User: How can a small helical protein grip a surface that mixes greasy side chains with histidines and charged groups? My target is bacterial 6-carboxy-5,6,7,8-tetrahydropterin synthase.

Target sequence: MYELTVRSHFDAAHFLKNYQGKCAHIHGHTWQVEVKIRGNNLDETGMLVDFSLVKKNLRAIAGQLDHSLLNDLAFFKDINPTAENISKIIFYKMEESLKEYPVSVNSVTVWESPGAAATFIKDEEEGGE

Starting minibinder: DEIEEYKRQARRYYKKAVKRIRKLGKKNGLSKKEEEERINRLKMVKEGLIKSAEDIERGDRPPMARLVILLGLKYLKKAINQ

Computed backbone of the complex, before any changes:
């Protein structure tokens, strides 16, 4: 099994509703994003999937978040734009963007700072007993 | 001056937006909880952007400070018209 790692980033502000800490006020981060993609089968050029394609798709998704107040985006209408929720949203958008390829998205990690990250990993489906 | 004007705008937009929400609450039957939640969101934006402005005035350069100020002002101004 092979795993590809690609990274991107975006600059965005957020605030947290229903939270009483200092981080509840609007503030900004340069959010770092890492996507891990897995598969078993290389094509005839020896690639699982083209890095350029994966990077392009991640940059497009990050660009939808970039230079915004995340709370204003439709993605976060009913949920706080936490690193956890951001990672989940990016996960499913990347999954959709790669659905025609024989690969799976393993994880998305989002850093709100160098010392704090959240990773979304889709729950395993019950395969049998 | 520029920074002081941003703080002045934030306070003005906040007051107008709160007034708008209270009028809508009476007219459209918003619950007291919904009204308070909307006002709390405006407060989080106003206070945070003013803090970023004050950090710049003190000579601190917090990451994203000017972007936070401008996005916060946009949010408050938009709330006046909703």
């Amino acid at each position: 099994m092979y795993e590809l790692t690609v990274r991107s980033h975006f600059d965005a502000a957020h605030f947290l509703k229903n939270y009483q800490g200092k981080c509840a006020h609007i503030h900004g981060h340069t959010w770092q994003v890492e996507v891990k993609i897995r598969g078993n089968n290389l094509d005839e050029t020896g690639m699982l999937v083209d890095f350029s394609l994966v990077k392009k798709n991640l940059r497009a998704i990050a660009g939808q978040l970039d230079h915004s107040l995340l709370n204003d985006l439709a993605f976060f209408k009913d949920i706080n734009p936490t690193a956890e929720n951001i990672s989940k949203i990016i996960f499913y958008k990347m999954e959709e963007s790669l659905k025609e390829y024989p690969v799976s998205v393993n994880s998305v990690t989002v850093w709100e700072s160098p010392g704090a990250a959240a990773t979304f990993i889709k729950d395993e489906e019950e395969g049998g007993e | 001056d520029e920074i002081e004007e941003y703080k002045r705008q934030a306070r003005r937009y906040y007051k107008k937006a709160v007034k708008r929400i209270r009028k809508l609450g009476k007219k459209n039957g918003l619950s007291k909880k919904e009204e308070e939640e909307r006002i709390n969101r405006l407060k989080m934006v106003k206070e945070g952007l003013i803090k970023s402005a004050e950090d710049i005035e003190r000579g601190d350069r917090p990451p994203m400070a000017r972007l936070v100020i401008l996005l916060g002002l946009k949010y408050l101004k938009k709330a006046i018209n909703q």

Model: It has to cover the nonpolar patches while leaving polar groups a partner or access to water. All structures here, and all verdicts on whether a swap helps, harms or preserves binding, are computed rather than measured. Each variant alters the parent sequence, meaning the best binder so far.

User: What about aspartate in place of Leu67, which touches target His67, and threonine in place of Val68, which touches target Ile26 and His27?

Model: The variant ranks about level, so the parent sequence stays. Threonine keeps valine's contacts, probably through its similar shape, while aspartate only grazes target His67. Binder Met64 and Leu71 lose target His29 and Leu69, respectively.

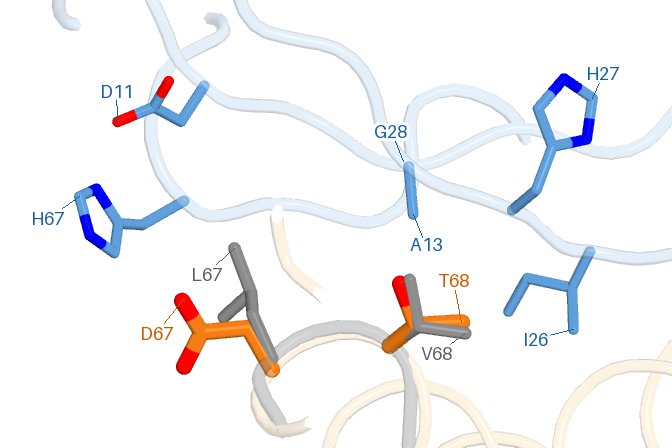
Aspartate and threonine in place of Leu67 and Val68 near target Ile26, His27 and His67, with old side chains gray, new ones orange and target residues blue. Here and below, any dashes link polar atoms that lie close in one sampled model; the discussion ignores those that don't recur across predictions.

User: And the same threonine, with glutamine in place of Leu67?

Model: Again the ranking holds, and neither swap is kept. Glutamine hardly reaches target His67, suggesting that this contact contributes little.

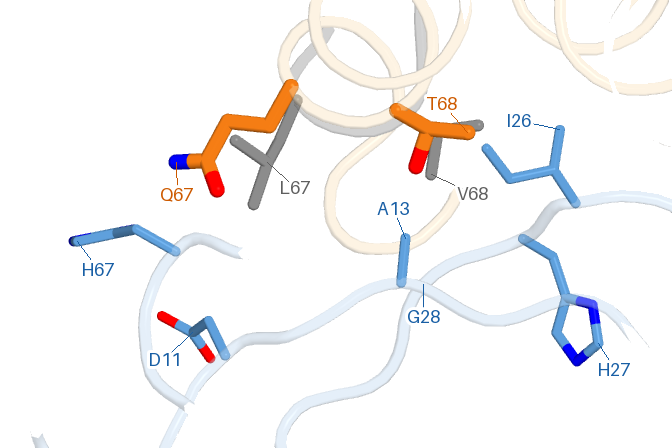
Glutamine and threonine in place of Leu67 and Val68, near target Ile26, His27 and His67.

User: Binder Lys78 forms a salt bridge with target Asp72. What does aspartate in its place do?

Model: Predicted binding is about unchanged, and lysine stays. Aspartate finds no lasting partner, so the bridge appears dispensable.

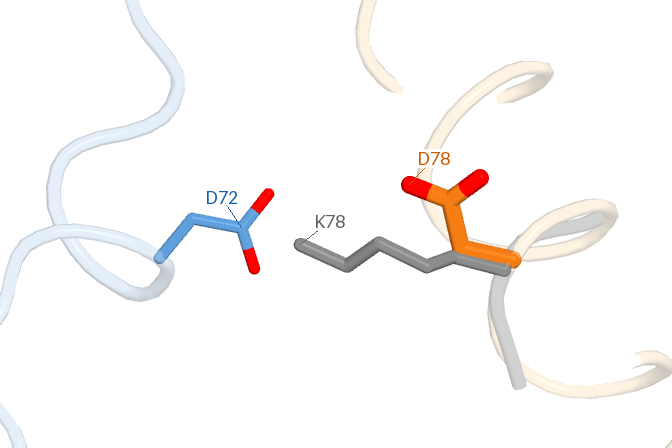
Aspartate in place of Lys78, near target Asp72.

User: What about leucine in place of Met44 and glutamate in place of Lys51?

Model: Met44 lies against target Ala24 and His25, with a backbone hydrogen bond to Ile26, while Lys51 has no regular partner. This variant ranks higher and becomes the parent sequence. Leucine keeps those contacts and adds target Phe15, and glutamate hydrogen-bonds to target His25. Better nonpolar burial, the new bond or both could be responsible.

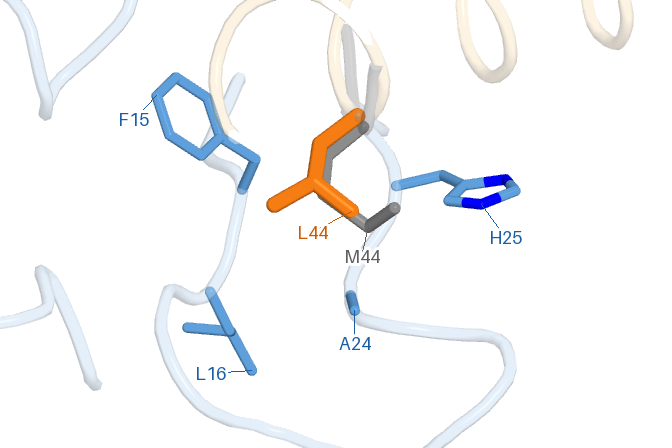
Leucine in place of Met44, near target Phe15, Ala24 and His25.

User: How does isoleucine fare in place of Tyr75, which rests against target Phe15 and Leu69?

Model: It ranks far lower, and the binder can no longer be placed reliably. A shorter, branched side chain probably cannot cover the patch that the ring spans.

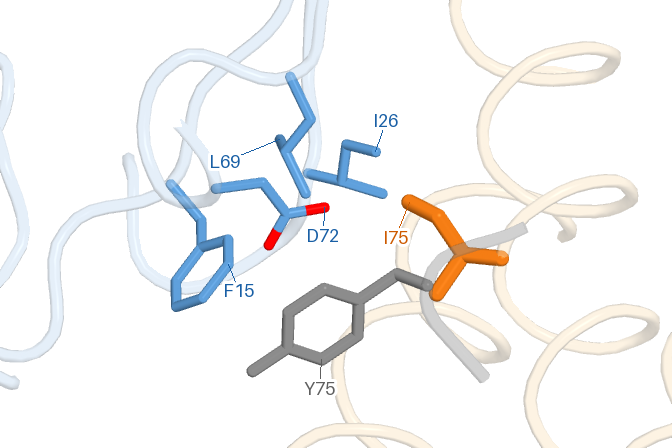
Isoleucine in place of Tyr75, near target Phe15 and Leu69.

User: Consider histidine in place of Glu51, tyrosine in place of both Met64 and Gly72, and leucine in place of Tyr75.

Model: Glu51 bonds to target His25, Met64 covers target Asp11, Ala12, Gly28 and His29, Gly72 grazes target Ile26, and Tyr75 meets target Phe15 and Leu69. A much weaker binder is expected. No dependable arrangement emerges, so crowding and lost contacts are only possible explanations.

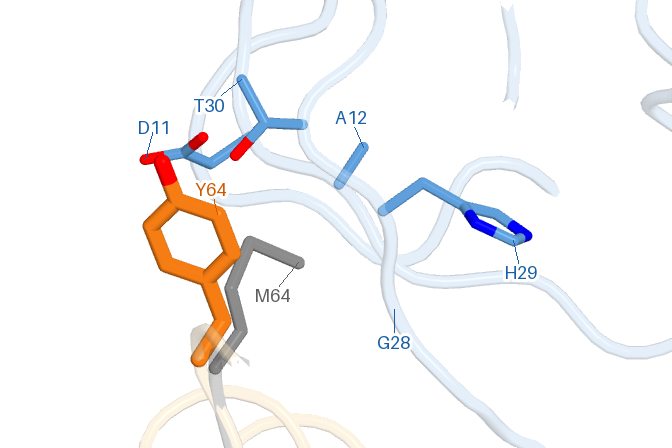
Tyrosine in place of Met64, overlaid on the parent's pose near target Asp11, Gly28 and His29.

User: What about glutamate in place of Leu44, lysine in place of Glu51, isoleucine in place of Val68 and leucine in place of Ile80?

Model: Leu44 touches target Phe15, Ala24 and His25, Glu51 bonds to that histidine, Val68 meets target Ile26 and His27, and Ile80 has no steady partner. The variant ranks far lower. Glu44 bonds to target His25 but loses Phe15, binder positions 47 and 51 lose their bonds to the histidine, and Ile68 adds target Gly28. Putting charge beside a nonpolar patch may be part of the cost.

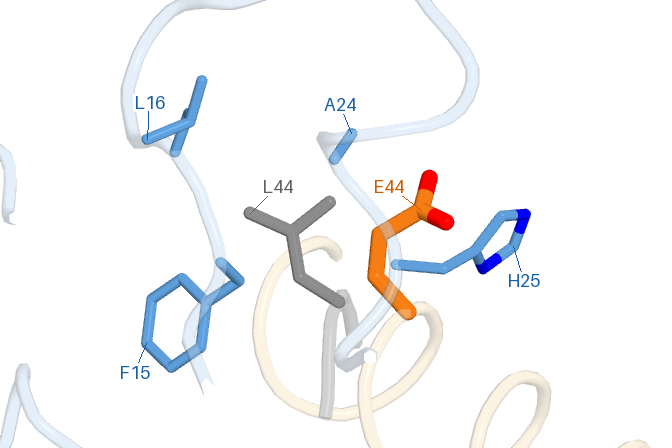
Glutamate in place of Leu44, near target Phe15, Ala24 and His25.

User: At two of those same contacts, what about histidine in place of Leu44 and phenylalanine in place of Val68?

Model: Binding is expected to be much weaker, and the modelled complex is uncertain. The rings may be too bulky for these positions.

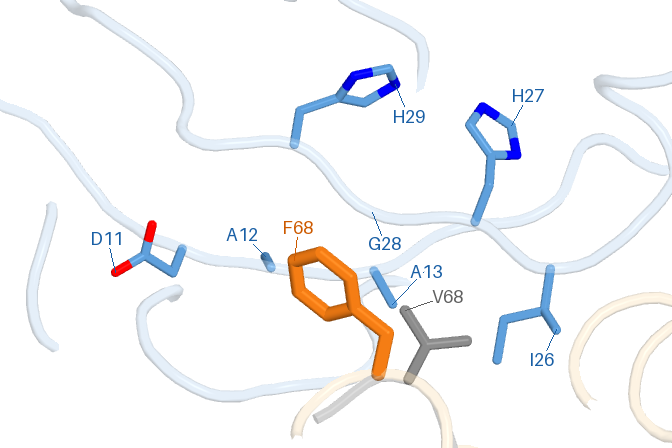
Phenylalanine in place of Val68, near target Ile26, His27 and Gly28.

User: Suppose alanine goes in place of both Glu47 and Leu49, leucine in place of Glu51, and proline in place of Tyr75.

Model: Both glutamates bond to target His25, Leu49 skims target Ile26, and Tyr75 covers target Phe15 and Leu69. This ranks far lower, with no trustworthy placement. The replacements cannot supply those hydrogen bonds, and proline may distort its helix.

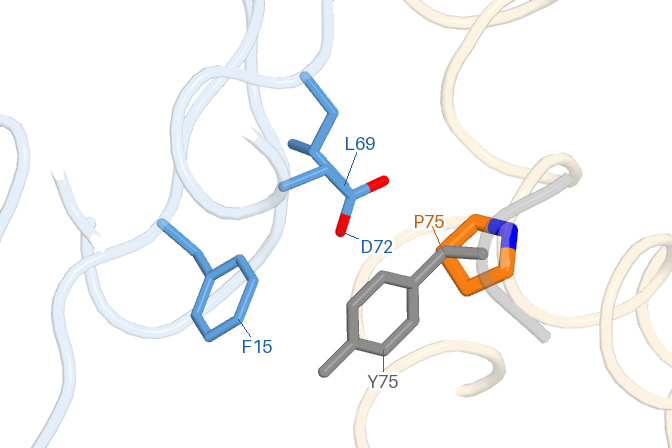
Proline in place of Tyr75, near target Phe15 and Leu69.

User: What about valine in place of Leu44, beside target Phe15, with tyrosine in place of Leu71, which touches target His67, Ser68 and Leu69?

Model: The pair ranks far lower. Yet the contacts persist, and tyrosine even adds a hydrogen bond to the backbone of target His67, so they do not explain the drop.

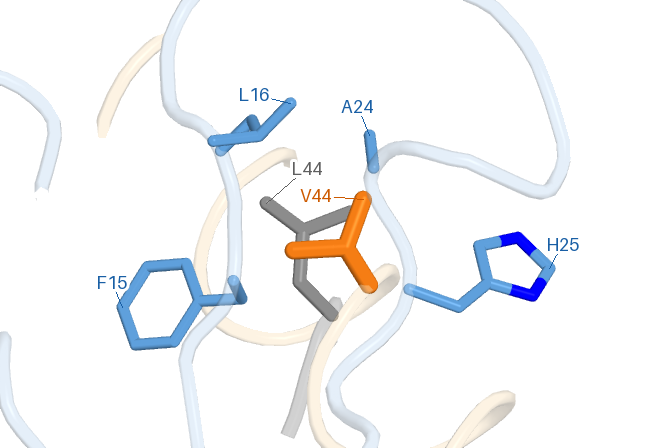
Valine in place of Leu44, near target Phe15, Ala24 and His25.

User: At the same sites, how about histidine in place of Leu44 and serine in place of Leu71?

Model: That is expected to be a weaker binder. Histidine bonds to the backbone of target Leu16 and Tyr19 but loses Phe15. Serine only brushes the surface, though binder Leu67 gains target Ala12 and Ala13. The new contacts apparently cannot repay the lost nonpolar packing.

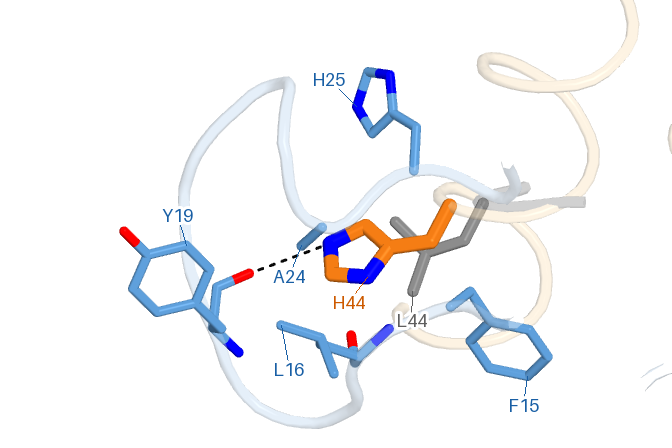
Histidine in place of Leu44, near target Phe15, Leu16 and Tyr19.

User: Take alanine in place of Val45, isoleucine in place of Leu49, tryptophan in place of Tyr75 and asparagine in place of Lys78.

Model: Val45 and Tyr75 share target Phe15, Leu49 skims target Ile26, and Lys78 pairs with target Asp72. The variant ranks lower. Tryptophan keeps tyrosine's contacts, but alanine leaves target Phe15 and the salt bridge goes. Binder Leu44 also loses target Phe15, Ala24 and its backbone bond, suggesting that its helix sits less snugly.

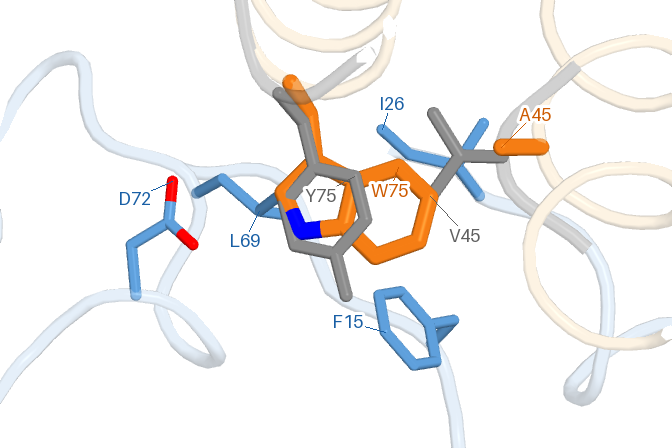
Tryptophan and alanine in place of Tyr75 and Val45, near target Phe15, Ile26 and Leu69.

User: What about aspartate in place of Arg41, which lies against target Phe15 and Lys17?

Model: A stronger binder is expected, and this becomes the parent sequence. Aspartate keeps both contacts and forms a salt bridge with target Lys17, probably turning repulsion between positive charges into attraction.

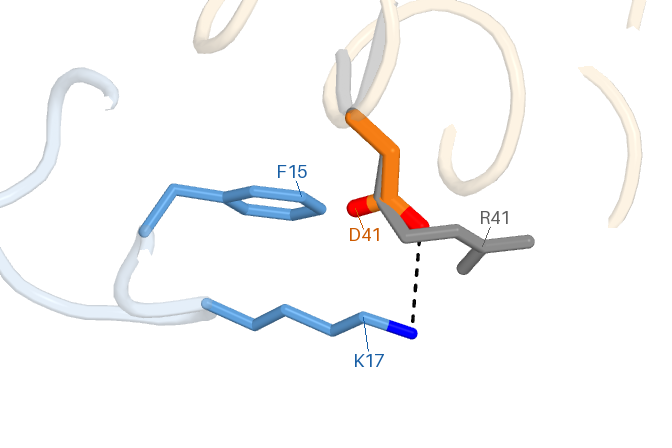
Aspartate in place of Arg41, near target Phe15 and Lys17.

User: And isoleucine in place of Leu44, against target Phe15, Ala24 and His25?

Model: It ranks far lower. Those contacts remain, but the backbone bond to target Ile26 disappears. Branching next to the backbone may fit poorly here, which would also agree with the valine variant, although that one keeps the bond.

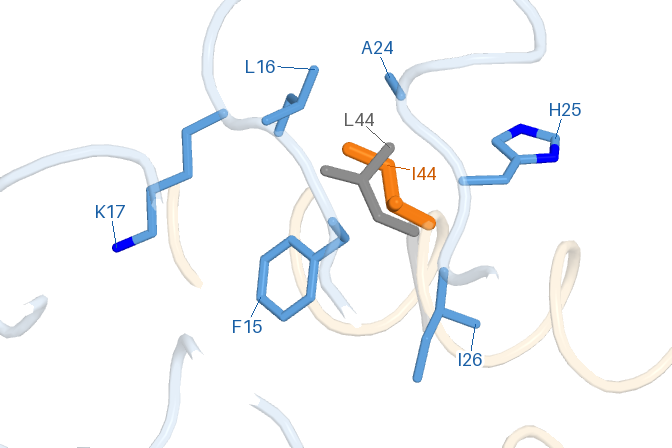
Isoleucine in place of Leu44, near target Phe15, His25 and Ile26.

User: What about just glutamate in place of Leu44, beside target Phe15, and isoleucine in place of Val68, beside target Ile26 and His27?

Model: This is expected to be a much weaker binder. Glutamate again trades target Phe15 for a bond to His25, while Ile68 adds target Gly28 and binder Met64 gains target Ala12. Losing leucine's nonpolar fit is a plausible cause, but neither swap is isolated.

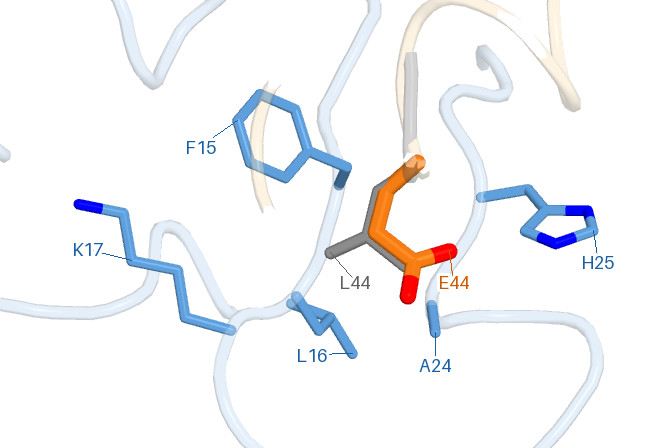
Glutamate in place of Leu44, near target Phe15, Ala24 and His25.

User: Consider lysine in place of Arg38, alanine in place of Asp55, lysine in place of Leu70 and arginine in place of Lys78.

Model: Only Lys78 has a steady partner, target Asp72. The variant ranks higher, and all four swaps enter the parent sequence. Arginine preserves the salt bridge and the others still make no lasting contact, so the interface leaves the gain unexplained.

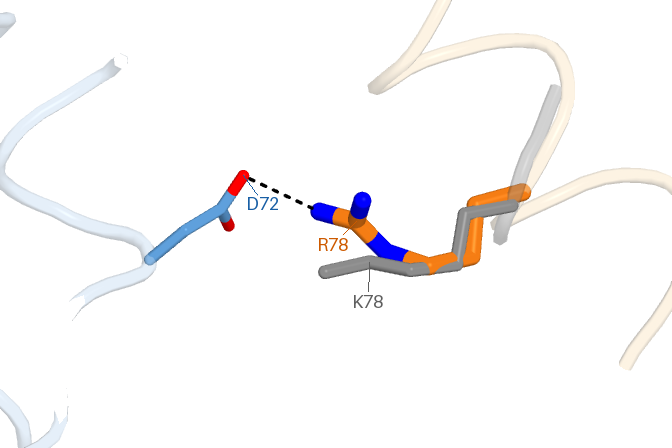
Arginine in place of Lys78, near target Asp72.

User: What about asparagine in place of Asp41, arginine in place of Leu44, glutamate in place of Val45 and tyrosine in place of Glu51?

Model: Asp41 pairs with target Lys17, Leu44 and Val45 cover target Phe15, and Glu51 bonds to target His25. The variant ranks far lower, without a reliable docking arrangement. It probably suffers from losing polar partners while bringing charges onto a greasy patch.

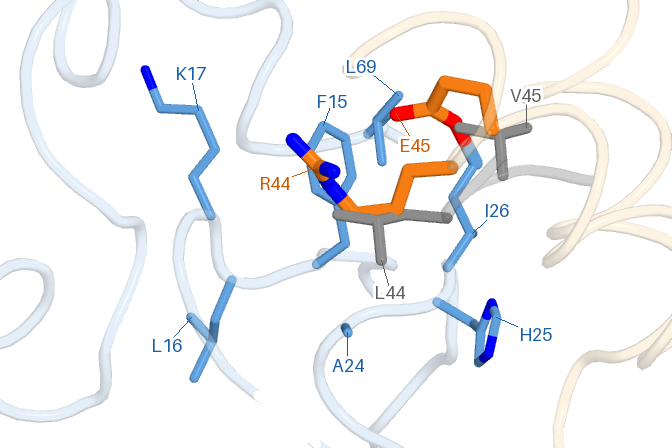
Arginine and glutamate in place of Leu44 and Val45, near target Phe15, His25 and Ile26.

User: Which design is best overall?

Model: It carries Lys38, Asp41, Leu44, Glu51, Ala55, Lys70 and Arg78, ranks far higher than the start, and has a confidently predicted interface.

Final sequence: DEIEEYKRQARRYYKKAVKRIRKLGKKNGLSKKEEEEKINDLKLVKEGLIESAEAIERGDRPPMARLVIKLGLKYLKRAINQ

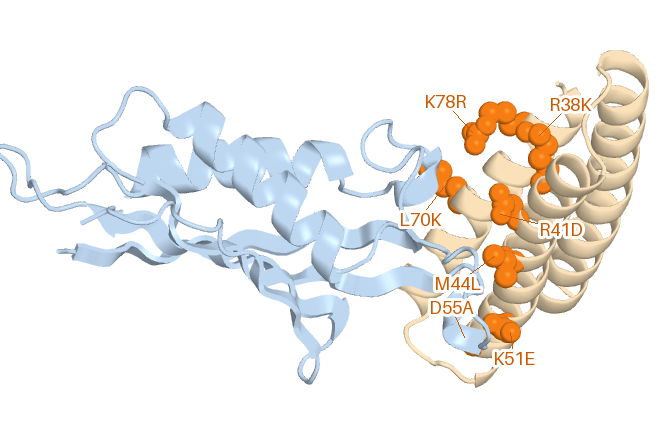
The final complex, with the target pale blue, the binder pale orange and side chains that differ from the start as orange spheres.

User: So what does this target want from a binder?

Model: The predictions favor two helices laying nonpolar side chains across target Phe15, Ile26 and Leu69. The clearest preferences are leucine at binder position 44, with its backbone bonded to target Ile26, and an aromatic tyrosine at 75. Isoleucine alone at either position ranks far lower. Binder Val45, Met64, Val68 and Leu71 complete this face, though their individual roles are less certain.

Around it, the predictions favor acidic binder residues: aspartate at 41 facing target Lys17 and, less clearly, glutamates at 47 and 51 beside target His25. Binder positions 67 and 78 are more tolerant. Combined swaps argue against charged or polar side chains at 44, shrinking 45 or 71, bulky rings at 64, 68, 71 or 72, and proline at 75. An extra hydrogen bond is no guarantee of better predicted binding, especially when it costs nonpolar contact.